The target is a LytR/AlgR family response regulator transcription factor from an unclassified Algoriphagus, possibly a single domain of it: MDNKKANTSAIHNNLFIRENGCLIKIKIDEIEFINTEDVNLKIYLKSKQYTLRNPVKDLMRKLPENQFKKVHKFYIVNLKNIETIKRTEIKINRVIIPLSRHYYNEISTSIKKQTISRNQIQ

The starting design is a 90-residue minibinder: MSQLEEIVEDIVKALREGNPDALENSISIFELQTKKYKGPLTKEYKAFLREIVRKLKAGKIDKKEAEKYAEEIKRRFKEVEKEIEEEEAQ

Modelled complex:
């Protein structure tokens, strides 16, 4: 059992981080975006934020790969919480996050199956 | 500037509710969205917001003070908004 992959998202929807000497539980689906500009990572939820001292790659190993995408030098977003995607920006809640052209192409491909296309013949 | 105004309304709401986590988060988002603006009014405004969150966390803001700060936050934002608009026109 310990070596078997658990596929239940509710069981694995929790991230534990250490902040100010305490272990804090974060529901992964509630993460809106992560800012990586400072030495410490800032993890933003709707009404609170957390600081993590680990390298960004340590955090990303604990997050579902297809749910979180890098969109800019300093930003990683939770695709579940995106409201709008434009060529140069993503809107999450009230936050405008810059979107680099390279990452726009990647994110467009990753959401293609969930994008309603304009008319196709047949 | 409707996006920054919405963030300021979130700051005011969190302050009126006496919710230090939401206040910290909304102020942090304001700082993130205004990081590129270098004007002195914007800088002073951010320091003013940070002093408010410090006081709220210390239990030093009652309901009457929260309302006074909320009105000051909105009033000072109008000058910050003008400074930002001028900076963007440069």
């Amino acid at each position: 059992m310990d070596n078997k992959k658990a596929n239940t998202s509710a069981i694995h929807n929790n991230l534990f981080i250490r902040e100010n000497g305490c272990l804090i539980k974060i529901k992964i689906d509630e993460i809106e975006f992560i800012n990586t500009e400072d030495v410490n990572l800032k993890i933003y939820l709707k009404s609170k934020q957390y600081t993590l001292r680990n390298p960004v790659k340590d955090l990303m190993r604990k997050l579902p790969e297809n749910q979180f995408k890098k969109v800019h030098k300093f930003y990683i977003v939770n695709l579940k919480n995106i409201e709008t995607i434009k060529r140069t920006e993503i809107k999450i809640n009230r936050v405008i996050i810059p979107l680099s052209r390279h990452y726009y192409n990647e994110i467009s491909t990753s959401i293609k199956k969930q994008t309603i296309s304009r008319n196709q013949i047949q | 500037m409707s996006q920054l105004e919405e963030i300021v309304e979130d700051i005011v709401k969190a302050l009126r509710e006496g919710n230090p986590d939401a206040l910290e988060n909304s102020i942090s988002i304001f700082e993130l969205q205004t990081k590129k603006y270098k004007g002195p009014l914007t800088k002073e405004y951010k320091a003013f917001l940070r002093e408010i969150v410090r006081k709220l966390k210390a239990g030093k803001i009652d309901k009457k003070e929260a309302e006074k700060y909320a009105e000051e936050i909105k009033r000072r934002f109008k000058e910050v908004e003008k400074e930002i608009e001028e900076e963007e026109a440069q």

The site lies across several target strands and their loops. Binder helix 2 rests on the target's Phe33, Tyr44, Val95 and Ile96 and hydrogen-bonds to its Leu45 to Gln49 segment, while helix 1 meets target Arg94. All structures and binding effects described here are computed, and none has been measured. Each candidate is built on, and compared with, the best design so far, called the parent.

## Candidate 1: D10N and L32I

Binder Asp10 forms a salt bridge with target Arg94, and binder Leu32 sits against target Phe33 and Tyr44. Prediction suggests that the D10N/L32I variant may well bind less tightly than the parent.

Ile32 keeps the aromatic contacts, while Asn10 touches Arg94 without a salt bridge. The missing charge is a plausible cause, though the altered shape at position 32 could also matter. Neither mutation is kept.

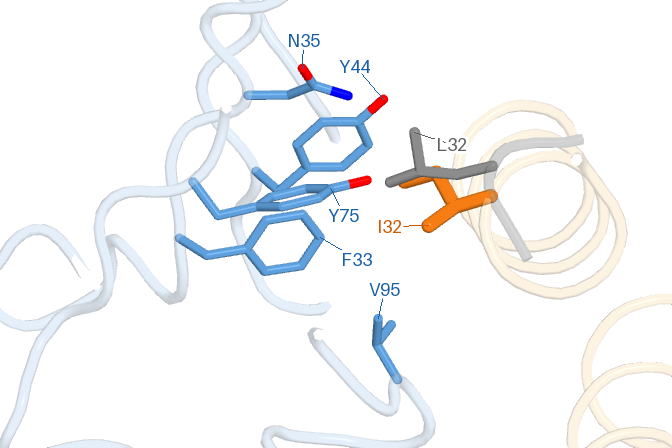
L32I beside target Phe33 and Tyr44, with the old side chain in gray, the new one in orange and target residues in blue. The close-ups each come from a single predicted structure, whose polar contacts are dashed; the text goes by what most predictions agree on, which may be fewer bonds.

## Candidate 2: Q3N and D10E

Binder Gln3 hydrogen-bonds to the target's Arg94 backbone and touches its Ile96, while binder Asp10 pairs with the Arg94 side chain. Judged against the parent, Q3N with D10E confers improved predicted binding, and both carry forward.

The new residues make the same contacts as the old, so the gain has no clear explanation and cannot be assigned to either mutation.

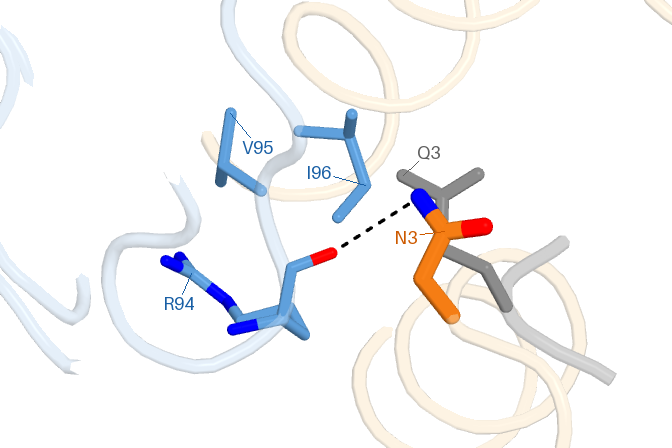
Q3N beside target Arg94, Val95 and Ile96.

## Candidate 3: E24R and N25Q

Binder Glu24 only grazes target Gln49. Binder Asn25 lies against the target's Ser47 and Lys48, hydrogen-bonding to Gln49 and the backbone of Leu45 and Lys46. This variant is expected to bind less tightly than the parent and is dropped.

Arg24 remains peripheral. Gln25 bonds to the Leu45 and Lys48 backbone but not to Lys46 or Gln49, and binder Ala22 loses its backbone bond to Ser47. The longer amide may fit this loop poorly, although the charge reversal is not tested separately.

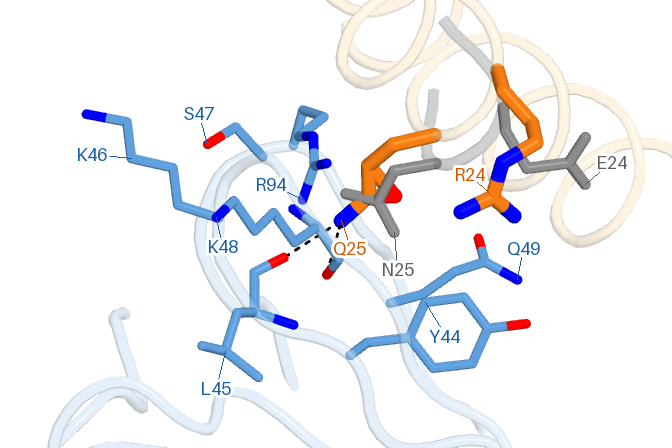
N25Q and E24R along the target segment from Tyr44 to Gln49.

## Candidate 4: E10M

Binder Glu10 rests against target Arg94 and forms a salt bridge with it. Versus the parent, E10M is predicted to bind worse, so Glu10 stays.

Met10 still touches Arg94 but cannot pair with its charge, and binder Ile7 loses its contact with that arginine. Position 10 therefore appears to need an acid, consistent with the first candidate.

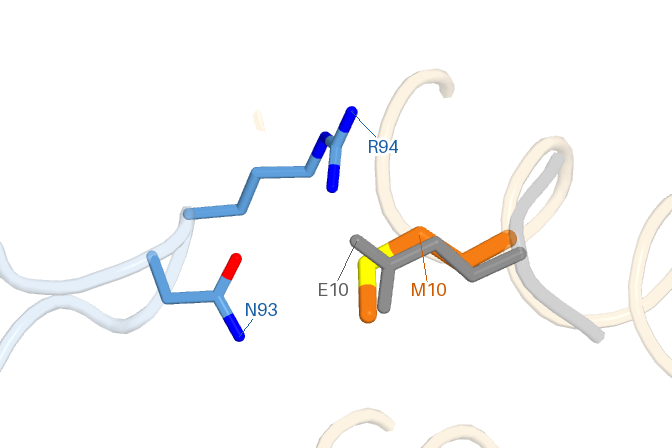
E10M near target Asn93 and Arg94.

## Candidate 5: I29R

Binder Ile29 makes hydrophobic contact with target Tyr44 and Val95. Taken alone, I29R may well tighten binding relative to the parent, according to the prediction, and it is adopted.

Arg29 retains those contacts and adds a salt bridge to target Glu32, packing against Asn93, and hydrogen bonds to the Leu45 and Asn93 backbone. Its hydrocarbon stem probably stands in for isoleucine while its guanidinium tip reaches polar partners beyond. Nearby, binder Asn25 shifts a hydrogen bond from the target's Lys46 backbone to that of Lys48.

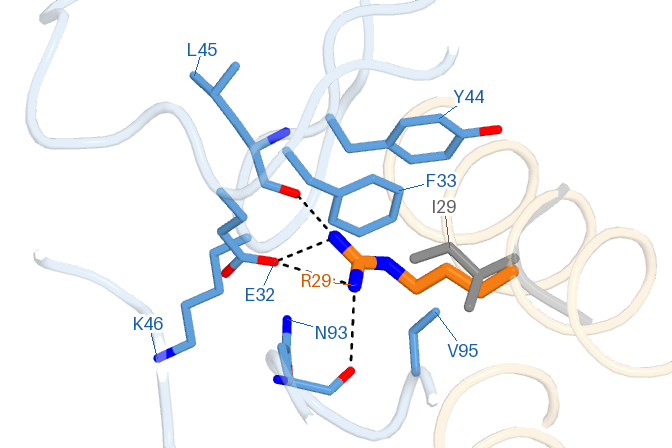
I29R among target Glu32, Tyr44, Leu45, Asn93 and Val95.

## Candidate 6: E24S and R29I

Binder Glu24 has only a glancing contact with target Gln49, whereas binder Arg29 links target Glu32, Leu45 and Asn93. Compared with the parent, E24S with R29I confers greatly diminished binding in the model, and neither is kept.

Ser24 is just as marginal. Ile29 touches target Phe33, Tyr44, Arg94 and Val95 without any polar bonds, and binder Ala22 loses its bond to target Ser47. Undoing the preceding gain likely explains much of the loss.

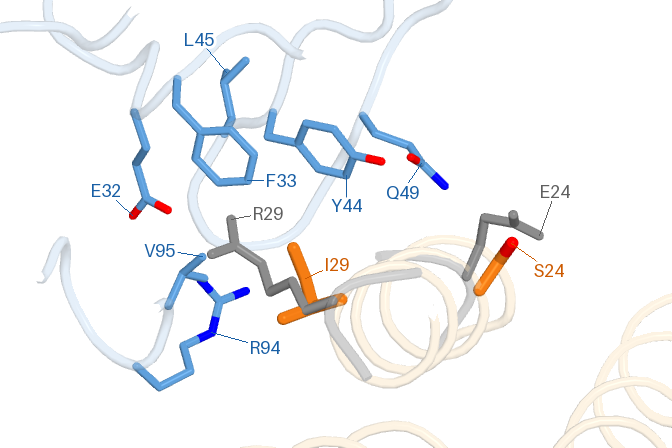
R29I and E24S with target Glu32, Phe33, Tyr44, Gln49 and Val95.

## Candidate 7: N3M and Q33Y

Binder Asn3 and Gln33 hydrogen-bond to the target backbone at Arg94 and Ile96, respectively. Both touch Ile96, and Gln33 also meets Val95. The double mutant is predicted to bind far less tightly than the parent and is set aside.

Met3 lies against target Lys91, Arg94 and Ile96, and Tyr33 against Ile96, but neither bonds to the backbone. New salt bridges, from binder Glu6 to target Arg94 and binder Asp21 to target Lys48, apparently cannot compensate. Either lost amide could be responsible.

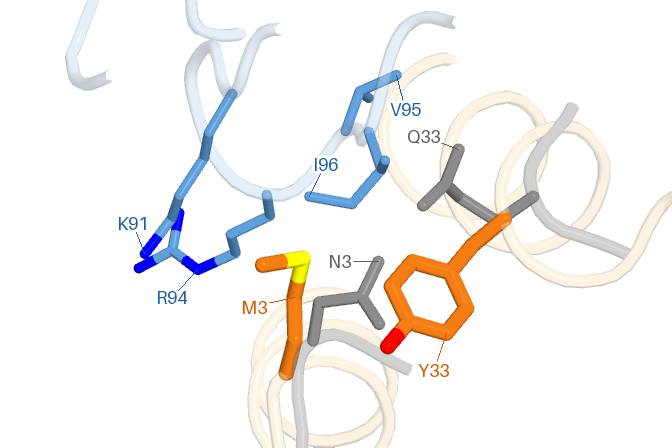
N3M and Q33Y beside target Lys91, Arg94, Val95 and Ile96.

## Candidate 8: L32V

Binder Leu32 covers the target's aromatic Phe33 and Tyr44. Versus the parent, L32V is computed to bind much worse, and leucine remains.

Val32 contacts target Tyr75 and Val95 instead, and binder Gln33 loses its contact with Val95. The shorter, beta-branched side chain probably cannot reach across the aromatic patch, and it is also less favorable in a helix.

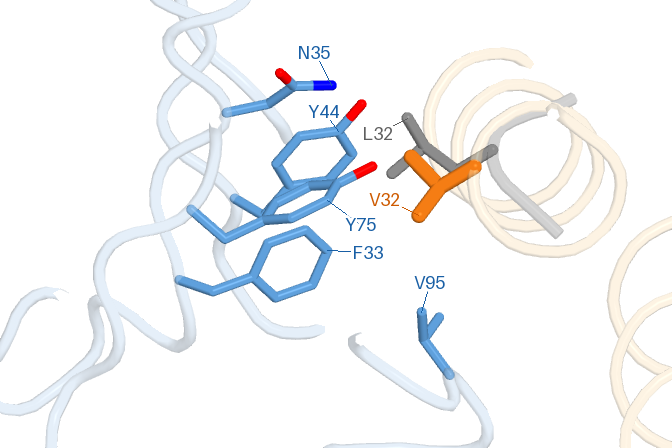
L32V among target Phe33, Tyr44, Tyr75 and Val95.

## Candidate 9: R29M

Binder Arg29 combines packing on the target with polar bonds to its Glu32, Leu45 and Asn93. On its own, R29M may well weaken predicted binding relative to the parent, and it is not adopted.

Met29 preserves contact with target Tyr44 and Val95 but none of the polar bonds. Since methionine approximates arginine's flexible stem, the result points to the charged tip as the useful difference.

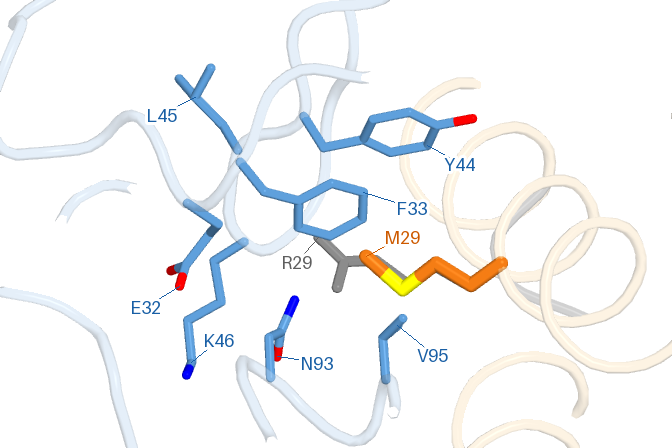
R29M with target Glu32, Tyr44, Asn93 and Val95.

## Candidate 10: R29F and T34V

Binder Arg29 bonds to target Glu32 and nearby backbone, while binder Thr34 has no persistent target contact. Judged against the parent, R29F with T34V gives sharply reduced predicted binding, and both are discarded.

Phe29 meets target Phe33, Tyr44, Arg94 and Val95, and Val34 stays out of the interface. Aromatic packing seems a poor substitute for arginine's polar bonds, though this pair alone cannot exclude an effect of T34V.

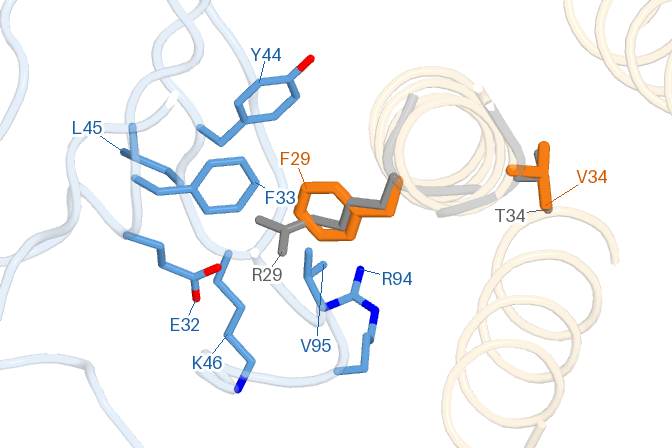
R29F and T34V with target Glu32, Phe33, Tyr44, Arg94 and Val95.

## Candidate 11: E10D and R29Q

Binder Glu10 and Arg29 form salt bridges with target Arg94 and Glu32, respectively. The E10D/R29Q variant is expected to bind far less tightly than the parent, which stands.

Asp10 maintains its bridge. Gln29 touches target Tyr44 and Val95 but makes none of arginine's polar bonds, perhaps because it is shorter as well as neutral. That makes R29Q the likelier cause, though it is not isolated.

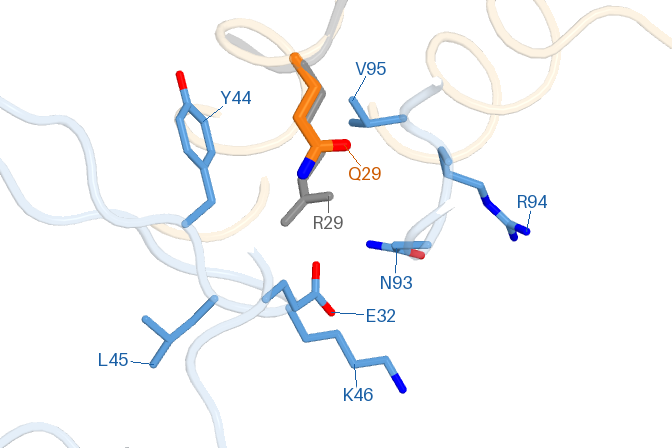
R29Q near target Glu32, Tyr44, Asn93 and Val95.

## Candidate 12: N25Y and V53L

Binder Asn25 nestles against target Ser47 and Lys48 and bonds to the Leu45 and Lys48 backbone. Binder Val53, in helix 3, makes no consistent target contact. Versus the parent, N25Y with V53L is predicted to bind much worse and is dropped.

The complex cannot be modelled reliably, so the new contacts are unknown. A bulky tyrosine might crowd the target loop, or Leu53 might disturb the binder's fold.

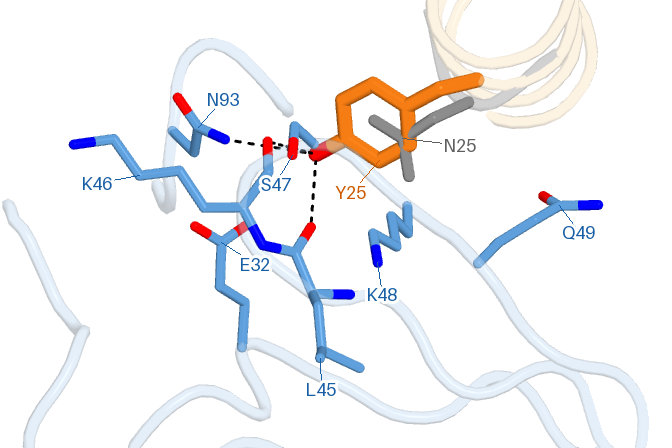
N25Y beside the target segment from Leu45 to Gln49.

## Candidate 13: I7Y

Binder Ile7, in helix 1, leans against target Arg94. Taken alone, I7Y may well bind far less tightly than the parent in this prediction, so isoleucine is retained.

Tyr7 touches target Arg94 and Val95 and hydrogen-bonds to the Arg94 backbone, but binder Asn3 loses its own bond there, and binder Ser28 loses its bond to target Tyr44. The large ring may make its new contacts at the expense of the surrounding fit.

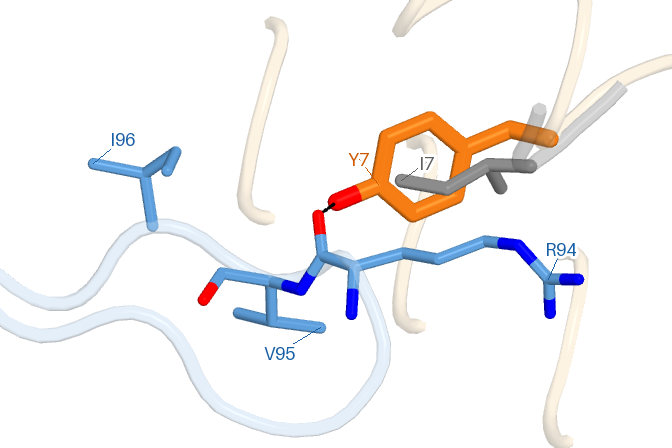
I7Y next to target Arg94, Val95 and Ile96.

## Candidate 14: E10A and R29S

Binder Glu10 pairs with target Arg94, and binder Arg29 with target Glu32. Relative to the parent, E10A with R29S confers greatly diminished computed binding, and neither carries forward.

Ala10 still touches Arg94, while Ser29 scarcely reaches target Tyr44 and Val95. Removing the salt bridges along with most of the packing at position 29 probably accounts for the loss, in unknown shares.

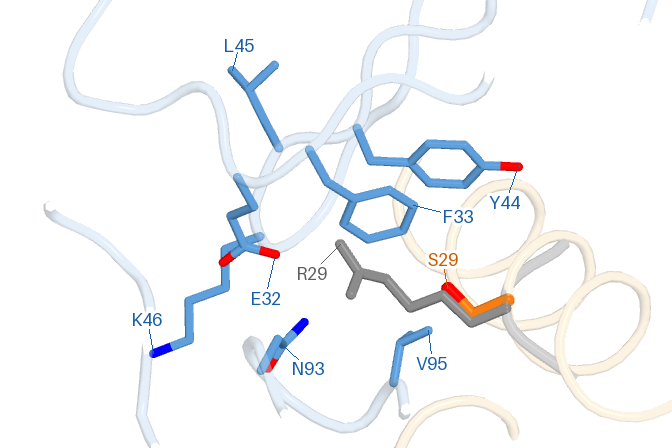
R29S with target Glu32, Tyr44, Asn93 and Val95.

## Candidate 15: R29F

This time binder Arg29, the partner of target Glu32, Leu45 and Asn93, becomes phenylalanine with no accompanying mutation. The variant is predicted to bind far less tightly than the parent, so arginine stays.

Phe29 lies against target Phe33, Tyr44, Asn93 and Val95 without polar bonds, and binder Ser28 loses contact with Tyr44. R29F thus suffices for a large loss without T34V. It fares worse than methionine, suggesting that a rigid ring carries an additional cost in fit.

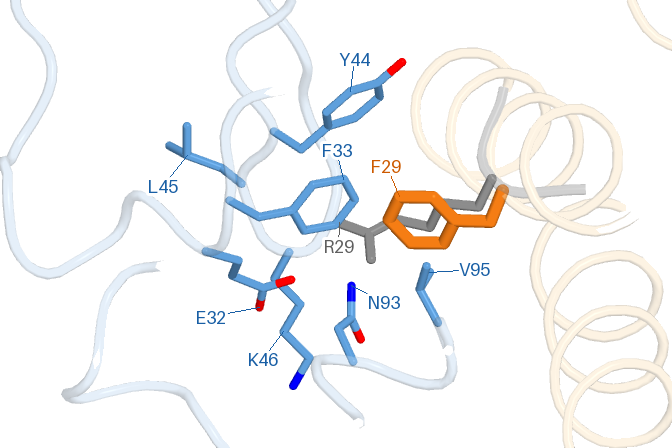
R29F among target Glu32, Phe33, Tyr44, Asn93 and Val95.

## Candidate 16: E6L and E10D

Binder Glu6 and Glu10, a helical turn apart, both touch target Arg94, with Glu10 supplying the salt bridge. Versus the parent, E6L with E10D is predicted to bind better and becomes the new parent.

Leu6 rests against Arg94, Asp10 keeps the bridge but not the packing, and binder Asn3 gains packing on Arg94. Leucine may suit the arginine's hydrocarbon stem while aspartate meets its charge, but neither mutation is isolated. The gain comes despite binder Ser28 losing its hydrogen bond to target Tyr44.

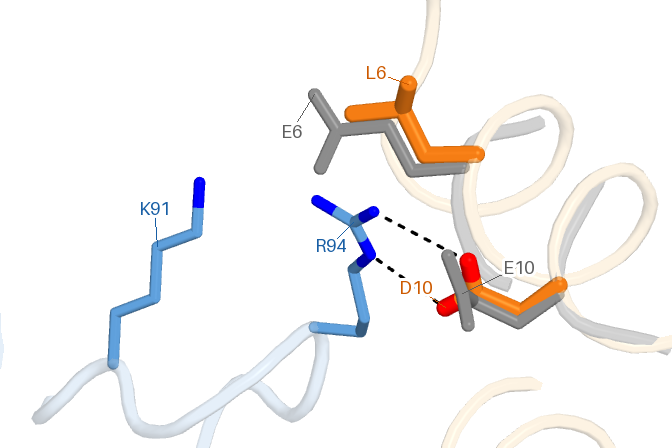
E6L and E10D near target Lys91 and Arg94.

## Candidate 17: S28N and R29Q

Binder Ser28 touches the target's Tyr44 and hydrogen-bonds to its Gln49, while binder Arg29 bonds to target Glu32, Leu45 and Asn93. As modelled, the S28N/R29Q variant may well bind far less tightly than the parent, and it is not kept.

Both new residues touch Tyr44, and Gln29 also meets target Val95, but those polar bonds disappear, as does binder Ala22's bond to target Ser47. The result fits the other replacements of Arg29, though S28N may contribute.

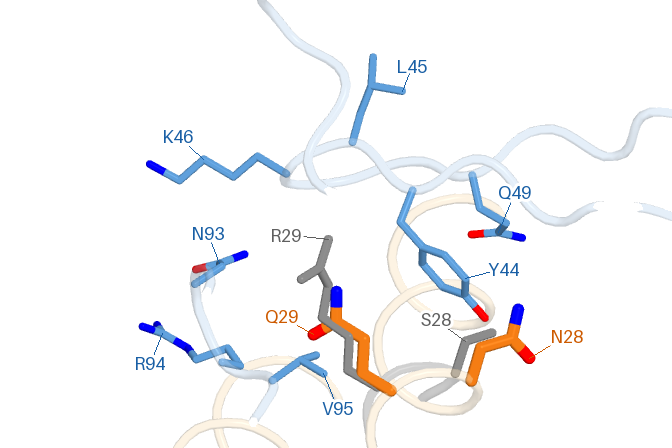
R29Q and S28N with target Tyr44, Leu45, Gln49, Asn93 and Val95.

## The best design and what the target favors

The best design is candidate 16, which carries Q3N, E6L and I29R, with position 10 back at its original aspartate: MSNLELIVEDIVKALREGNPDALENSISRFELQTKKYKGPLTKEYKAFLREIVRKLKAGKIDKKEAEKYAEEIKRRFKEVEKEIEEEEAQ

It is predicted to bind far better than the starting design, and its interface is modelled with confidence.

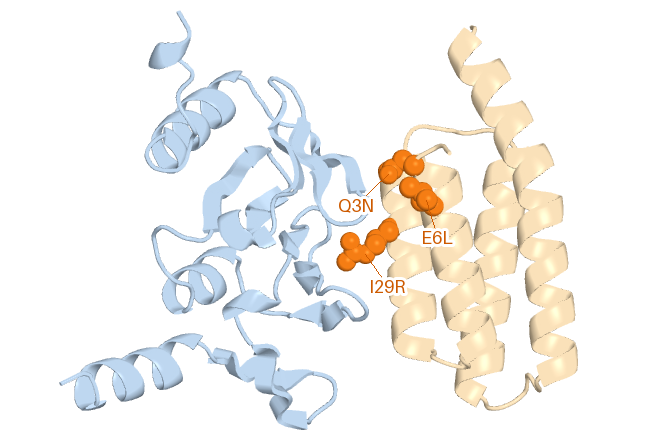
The final complex, with the target in pale blue, the binder in pale orange and side chains that differ from the start as orange spheres.

On binder helix 2, the predictions most clearly favor arginine at position 29, where it reaches target Glu32 and the Leu45 and Asn93 backbone. Every candidate that replaces it, whether with an aliphatic, aromatic or neutral polar residue, fares worse. Leucine is favored at position 32, over target Phe33 and Tyr44, and valine is costly there. With less certainty, because the evidence comes from paired mutations, the predictions support keeping binder Asn25 and Ser28 against the target's Leu45 to Gln49 segment, and binder Gln33 against its Ile96 backbone.

On helix 1, they favor surrounding target Arg94 with a hydrogen-bonding amide at position 3, isoleucine at 7 and an acid at 10. Leucine at 6 does well alongside Asp10, although the choice between aspartate and glutamate remains unresolved. The predictions argue against neutralizing positions 10 or 29, placing aromatic rings at 7 or 29, and trading hydrogen bonds to the target backbone for hydrophobic contact alone.